Engineer: What surface does this nanobody cover on its target, a DUF2442 domain-containing protein from unclassified Candidatus Hydrogenedentes?
Target sequence: MIRIVEAKAHDDYTVSLVFEDGVQGVVDLSHLKDKGLFHAWSDKTFFLSLQLGGDGALRWGEDIEICPDALYLRVTGKTPEDLFSIPIPETTHA
Starting nanobody: QVQLVESGGGLVQSGDSLRLSCTASGRTDSIDRKGWYRQAPGKRRELVADIFRNGNTRYADSVKGRFTISRDNTKDTVYLQMNSLKPEDTAVYYCNAVDFELLMRYWGKGTQVTVSS

A model of the two together, with the target as the first chain:
């Protein structure tokens, strides 16, 4: 599972991201703001209140959790099939 | 929204089998990936197995050959067959679903699996 380690929301409905493997990018989320639960982003202050969870996912309030893997695909331009080539992290001694 | 409800957990002995079920309800037709995670006390939640819309599956190395993920799309249900259970498989098992178009990730409340020696 890919983790986000840094995230910042911007006024234009974009989010800057850093992933734990060092991949970085900006994702445009503006197309979601009129869909279902995302209509809450009409309040720009709410959108800017983005929280990065300890599990490496993005959250807004209690109801919106965005999957880090889905964002990774958007940033890298990869397909869901490309996720099969990303190994599931083994339980190793830390 | 999508709601996930797990069932099938319990207390078993080493070497036993269990089958977990997770039934999804709500807007389930857009789900691209379903899976099982587990979390033992004091450890991070880890991916155990997942199944993609096209039927492809992945397994953690620690469960390969013992666990099988499967689905029944007519019931919006995903299963985890767990054979040859070991004490180290003891954890809360969580159902997970991901919609890649909406970017949303959903979790079940979890079901406890306890394997005694």
């Amino acid at each position: 599972m890919i983790r986000i380690v840094e995230a910042k929301a911007h006024d234009d409905y974009t989010v800057s991201l850093v992933f734990e493997d060092g991949v970085q990018g900006v994702v445009d989320l503006s197309h979601l703001k009129d869909k279902g639960l995302f209509h809450a982003w009409s309040d720009k202050t709410f959108f800017l209140s983005l929280q990065l969870g300890g599990d490496g996912a993005l959250r807004w309030g209690e109801d919106i959790e965005i999957c880090p893997d889905a964002l990774y695909l958007r940033v890298t331009g990869k397909t869901p099939e490309d996720l099969f080539s990303i190994p599931i992290p083994e339980t190793t001694h830390a | 929204q999508v709601q996930l409800v797990e069932s099938g957990g319990g207390l078993v002995q080493s070497g036993d089998s269990l089958r977990l079920s997770c039934t999804a309800s709500g807007r389930t037709d857009s789900i691209d990936r379903k899976g099982w995670y587990r979390q033992a006390p004091g450890k991070r939640r880890e991916l155990v197995a997942d199944i993609f819309r096209n039927g492809n599956t992945r397994y953690a190395d620690s469960v390969k050959g013992r666990f099988t993920i499967s689905r029944d799309n007519t019931k919006d249900t995903v299963y985890l067959q767990m054979n040859s259970l070991k004490p180290e498989d003891t954890a809360v098992y969580y159902c997970n679903a991901v919609d890649f178009e909406l970017l949303m990730r959903y979790w079940g409340k979890g079901t406890q699996v306890t394997v005694s020696s």

Analyst: It covers a strand carrying the target's Glu65, the adjoining Cys67 and Asp69, and hydrophobic helical patches around Phe38 and Phe84. Numbering runs sequentially along each chain, with no antibody scheme. All structures and changes in binding here are predictions, not measurements.

Engineer: What happens with alanine in place of the binder's Arg105, in CDR3?

Analyst: A large predicted loss. Arginine forms salt bridges with the target's Asp55 and Glu65, pairs backbones with Glu65 and rests against Cys67. Alanine lacks the charge and reach, and no reliable pose emerges.

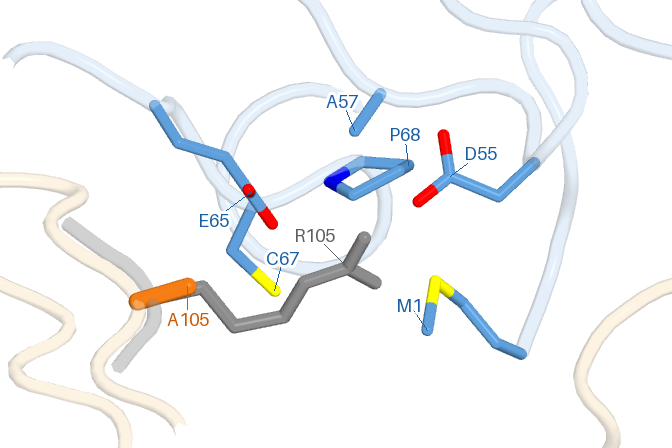
Alanine replaces Arg105 near the target's Asp55 and Glu65, with the old side chain gray, the new one orange and target residues blue. These views use one predicted model apiece and draw its polar contacts as dashes; the text follows the consensus of the predictions, so the two can differ.

Engineer: And that edit plus serine in place of Asn54, in CDR2?

Analyst: Again the predicted loss is large. Asn54 only grazes the target's Glu81 and Phe84. Removing Arg105 already unsettles the complex, so this says little about serine.

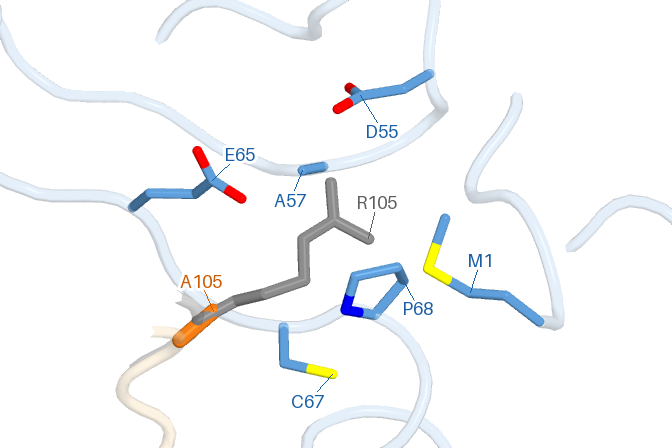
Alanine replaces Arg105 beside the target's Asp55, Glu65 and Cys67.

Engineer: What about lysine in place of Arg105?

Analyst: That also brings a large predicted loss, with no dependable pose. Positive charge alone seems insufficient: arginine's broad, flat tip can probably bridge the target's two acids in a way lysine's single amine cannot.

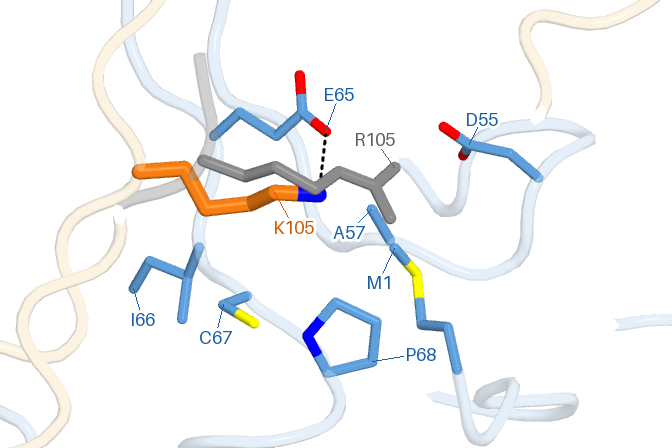
Lysine replaces Arg105 near the target's Asp55 and Glu65.

Engineer: Valine in place of Arg58, in CDR2, with alanine in place of Phe100, in CDR3?

Analyst: Predicted binding is about unchanged. Arg58 hydrogen-bonds to the target backbone at Leu83 and Ile86 and lies against Phe84 and Ile88; valine keeps only packing, on Phe84 and Ile86. Alanine gives up Phe100's contacts with the target's Ala70, Leu73 and Pro80. The binder's Leu102 gains contact with the target's Lys35, but that hardly explains such tolerance.

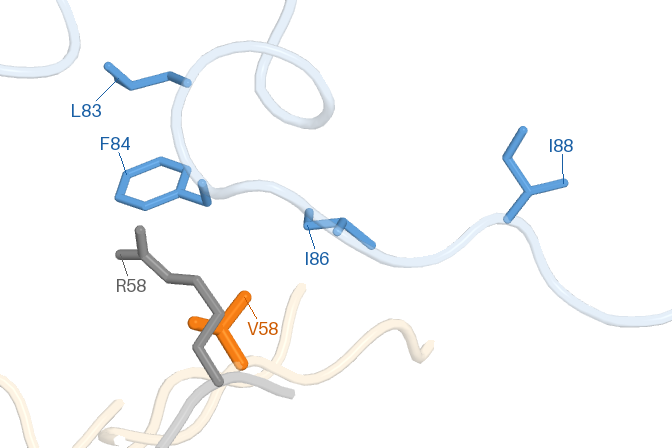
Valine replaces Arg58 beside the target's Phe84, Ile86 and Ile88.

Engineer: Tyrosine in place of Phe52, in CDR2, and glutamine in place of Leu103, in CDR3?

Analyst: The pair gives a large predicted loss, and the pose becomes uncertain. In the parent, Phe52 sits against the target's Phe84, and Leu103 against its Leu32, Ile66, Ala70 and Arg74. Both edits add polar groups to largely hydrophobic contacts, so either could be responsible.

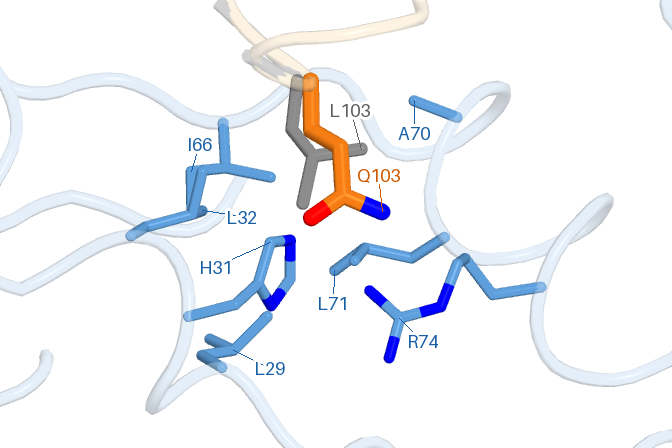
Glutamine replaces Leu103 among the target's Leu32, Ile66, Ala70 and Arg74.

Engineer: Aspartate in place of Asn56, in CDR2, with lysine in place of Arg105?

Analyst: A large loss is predicted, without a settled pose. Asn56 touches the target's Phe84, an unpromising neighbor for a negative charge, but the lysine alone does comparable damage.

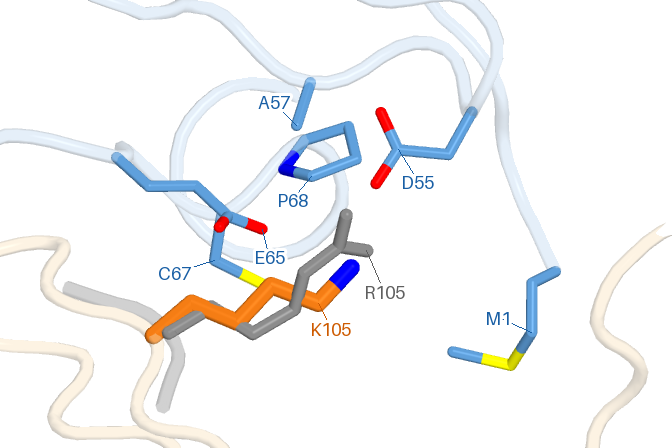
Lysine replaces Arg105 next to the target's Asp55, Glu65 and Cys67.

Engineer: Glutamate in place of Met104, in CDR3?

Analyst: This design shows a large predicted loss. Methionine nestles against the target's Phe38 and Ile64, while glutamate yields no credible pose. Burying a charge against those hydrophobic residues is probably too costly.

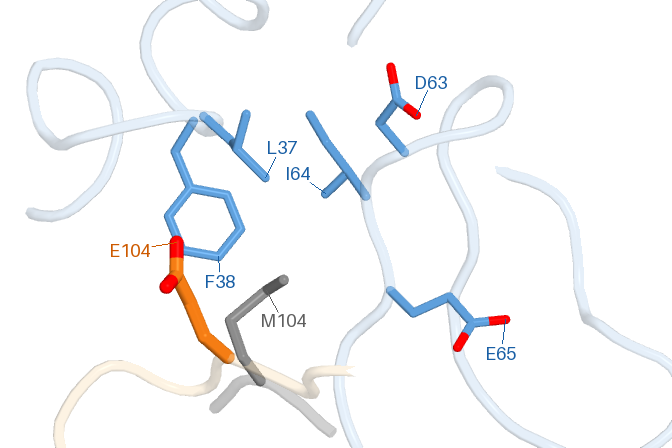
Glutamate replaces Met104 near the target's Phe38 and Ile64.

Engineer: Serine in place of Phe100?

Analyst: There is essentially no predicted change. Serine makes no lasting contact, giving up the ring's packing and a backbone hydrogen bond to the target's Arg74. New contacts elsewhere, including a hydrogen bond from the binder's Asn54 to the target's Glu81, may compensate. The ring appears dispensable.

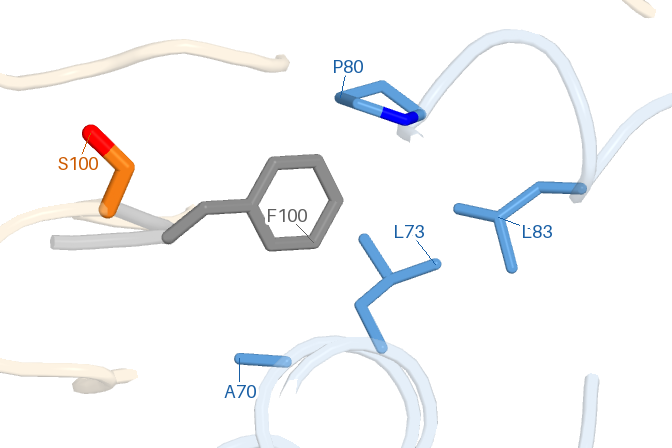
Serine replaces Phe100 near the target's Ala70, Leu73 and Pro80.

Engineer: Tyrosine in place of Arg33, in CDR1, and threonine in place of Arg58?

Analyst: Together they cause a large predicted loss and leave the pose unresolved. Tyrosine cannot reproduce Arg33's salt bridge to the target's Asp69, nor is threonine likely to reach Arg58's backbone partners. An earlier design tolerates valine at 58, so suspicion leans toward position 33, without proof.

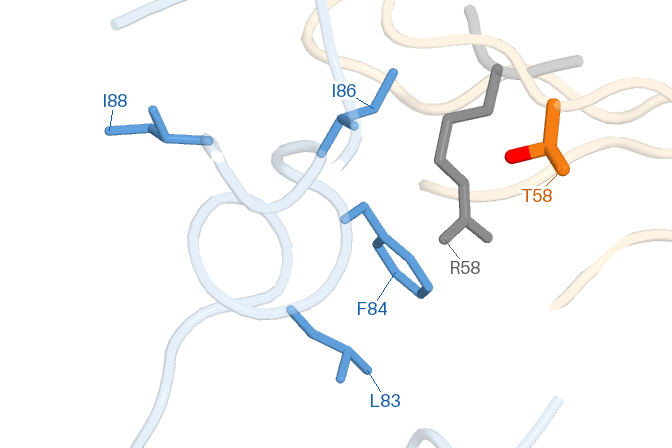
Threonine replaces Arg58 beside the target's Leu83, Phe84, Ile86 and Ile88.

Engineer: Serine in place of Leu102 and glycine in place of Leu103, both in CDR3?

Analyst: The prediction stays roughly level with the parent. Serine still touches the target's Phe38, as Leu102 does. Glycine loses all of Leu103's packing but keeps its backbone hydrogen bond to the target's Cys67, suggesting that the backbone matters more here than filling the space.

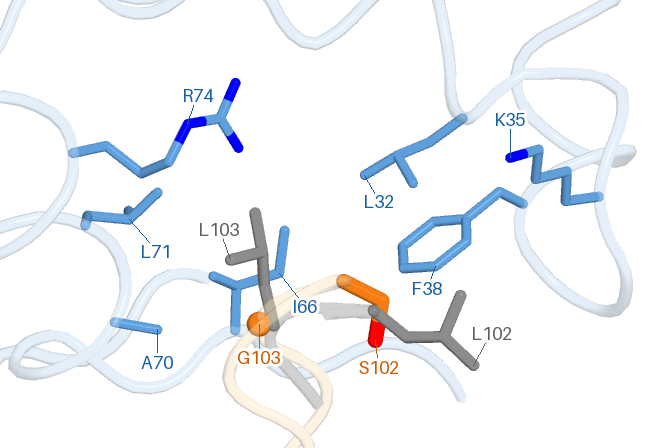
Serine and glycine replace Leu102 and Leu103 near the target's Leu32, Phe38 and Ile66.

Engineer: Lysine in place of both Arg33 and Leu103?

Analyst: The result is a large predicted loss, with no trustworthy pose. Lysine at 33 may hold the target's Asp69 less well, while at 103 it puts a positive charge among hydrophobic residues and near the target's Arg74. The effects cannot be separated.

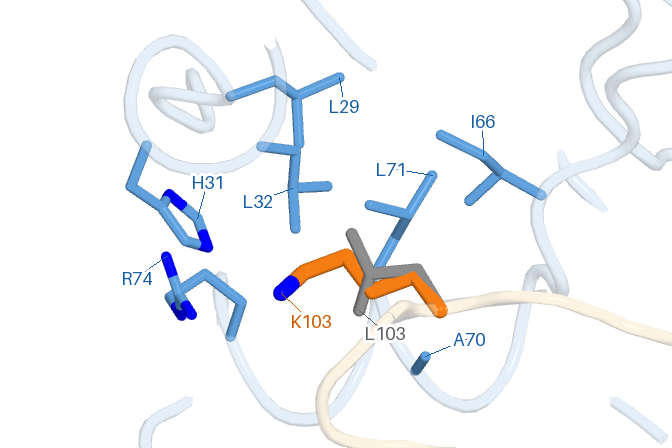
Lysine replaces Leu103 near the target's Leu32, Ile66 and Arg74.

Engineer: Tryptophan in place of Val98, in CDR3?

Analyst: It produces a large predicted loss. Valine touches the target's Cys67; tryptophan reaches Asp69 too, but the binder's Phe100 loses its backbone hydrogen bond to the target's Arg74. Other designs shed that bond harmlessly, so crowding is a likelier cause.

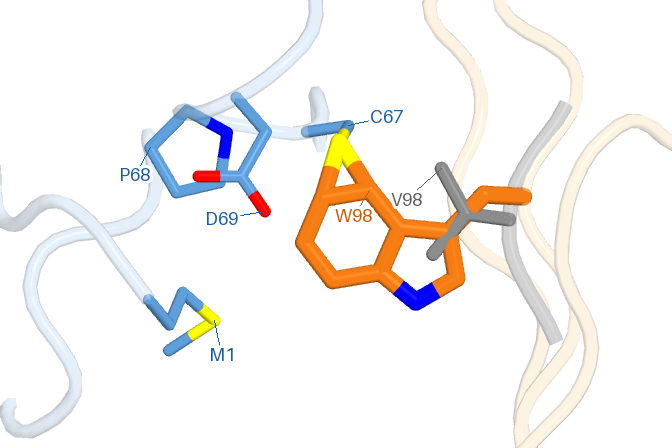
Tryptophan replaces Val98 beside the target's Cys67 and Asp69.

Engineer: Leucine in place of Phe52?

Analyst: That gives a predicted gain, and this design becomes the parent. Phenylalanine packs only against the target's Phe84, whereas leucine also meets Pro80 and Glu81. The smaller, branched side chain may let CDR2 sit closer: the binder's Asp50 now touches Phe84, and its Asn54 hydrogen-bonds to Glu81.

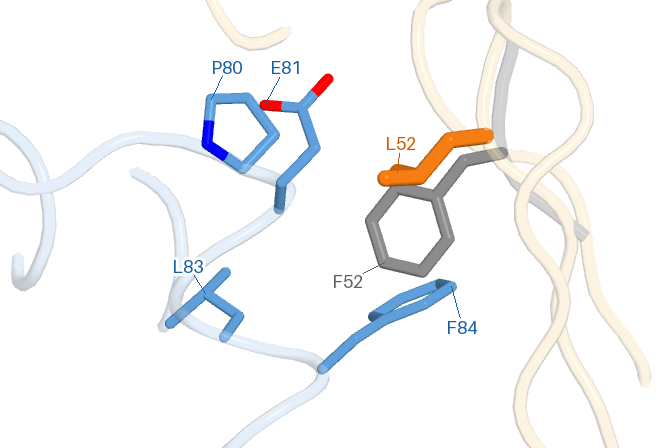
Leucine replaces Phe52 beside the target's Pro80, Glu81 and Phe84.

Engineer: On that parent, leucine in place of Phe100 and aspartate in place of Arg105?

Analyst: A large predicted loss follows, and the pose is no longer reliable. Phe100 lies against the target's Ala70, Leu73 and Pro80, among others, but has proved replaceable. Aspartate is the likelier cause, bringing negative charge to the target's acidic Asp55 and Glu65.

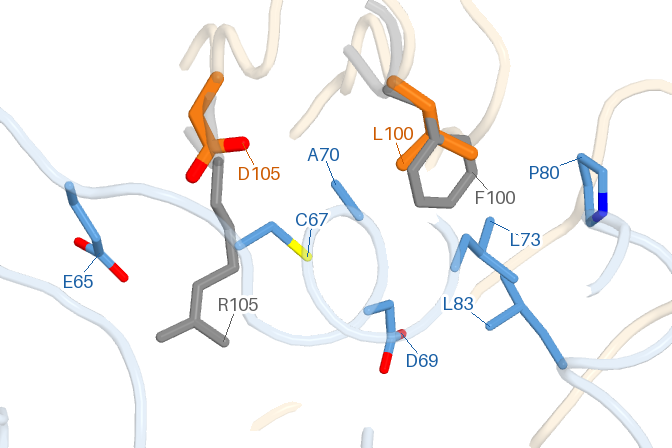
Leucine and aspartate replace Phe100 and Arg105 near the target's Leu73, Pro80 and Glu65.

Engineer: Phenylalanine in place of Val98?

Analyst: Here the predicted loss is large, with no convincing pose. As with tryptophan, the space valine occupies against the target's Cys67 seems too tight for an aromatic ring.

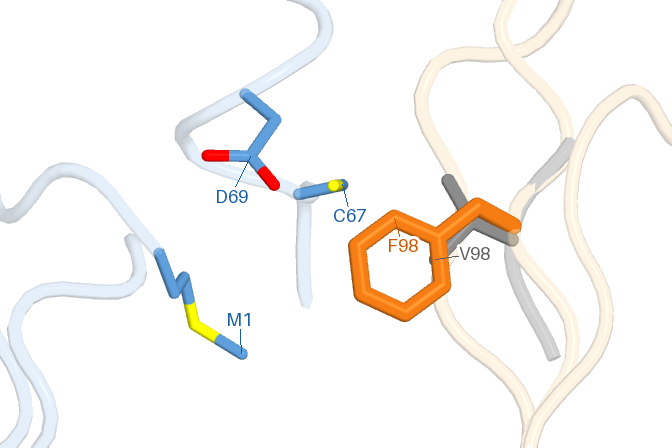
Phenylalanine replaces Val98 near the target's Met1, Cys67 and Asp69.

Engineer: Glutamate in place of Leu102?

Analyst: It comes out as a predicted loss. Leucine only brushes the target's Leu32, Lys35 and Phe38. Glutamate forms a salt bridge with Lys35, but the binder's Arg105 loses its backbone hydrogen bond to the target's Glu65. The new ion pair may be worth less than the backbone pairing.

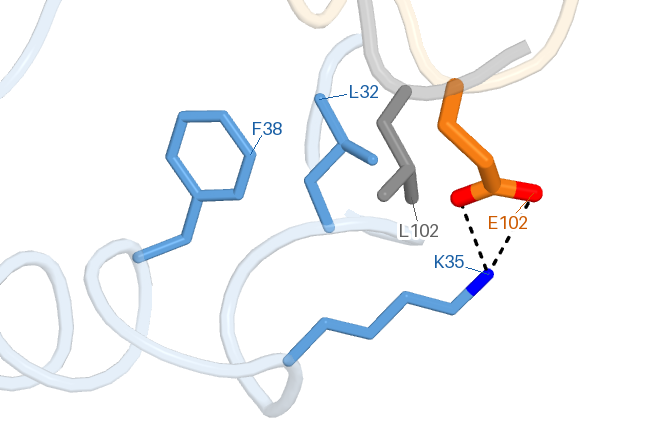
Glutamate replaces Leu102 near the target's Leu32, Lys35 and Phe38.

Engineer: Arginine in place of Asn54 and tryptophan in place of Tyr59, both in CDR2?

Analyst: The pair yields a predicted gain and is carried forward. Arginine turns a hydrogen bond with the target's Glu81 into a salt bridge, while tryptophan, like tyrosine, only skims the target's Ile88. The salt bridge is the plausible cause, though neither edit appears alone.

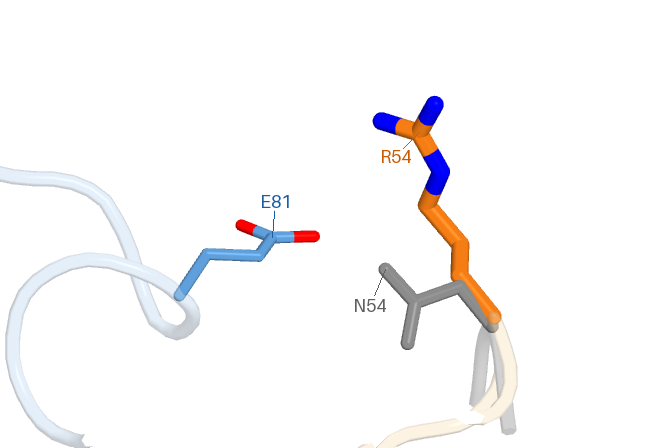
Arginine replaces Asn54 beside the target's Glu81.

Engineer: Arginine in place of Leu52, with serine in place of Arg54?

Analyst: Against the new parent, that is a large predicted loss. Arg52 takes over the salt bridge to the target's Glu81, hydrogen-bonds to Pro80's backbone and packs against Pro80 and Phe84, while serine scarcely reaches Glu81. These contacts do not explain the drop, though burying arginine in leucine's hydrophobic spot may be costly.

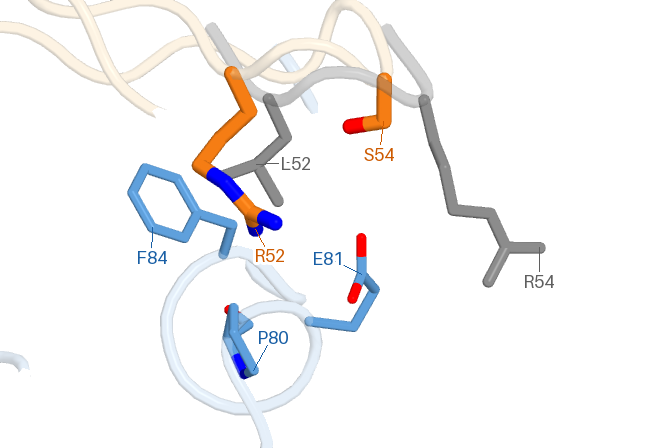
Arginine and serine replace Leu52 and Arg54 near the target's Pro80, Glu81 and Phe84.

Engineer: Which design is best overall?

Analyst: The one carrying Leu52, Arg54 and Trp59, with a large predicted gain over the start and a confidently modelled interface.
Final nanobody: QVQLVESGGGLVQSGDSLRLSCTASGRTDSIDRKGWYRQAPGKRRELVADILRRGNTRWADSVKGRFTISRDNTKDTVYLQMNSLKPEDTAVYYCNAVDFELLMRYWGKGTQVTVSS

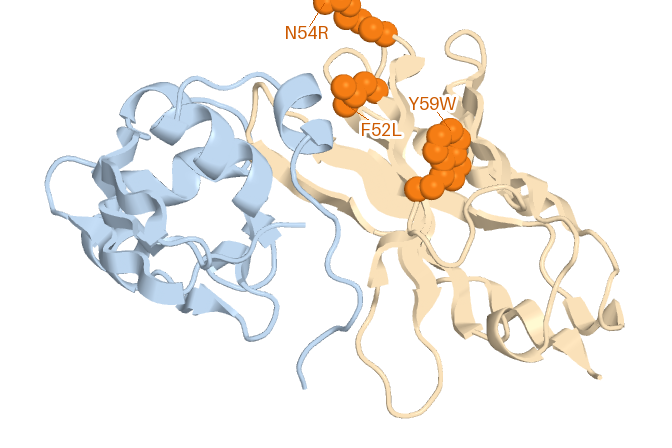
The final complex shows the target in pale blue, the binder in pale orange and the changed side chains as orange spheres.

Engineer: So what does this target want from a binder?

Analyst: The predictions favor arginine at binder position 105 for the target's Asp55 and Glu65, hydrophobic Met104 against its Phe38 and Ile64, compact Val98 at its Cys67, and intact backbone pairing from 103 and 105. They favor leucine at 52 for the target's Phe84 patch and, less certainly, arginines at 54 and 33 for its Glu81 and Asp69. Binder positions 58, 100, 102 and 103 accept some smaller side chains. The predictions argue against replacing Arg105, even with lysine, against aromatic rings at 98 and glutamate at 102 or 104, and possibly against long polar side chains at 52 or 103.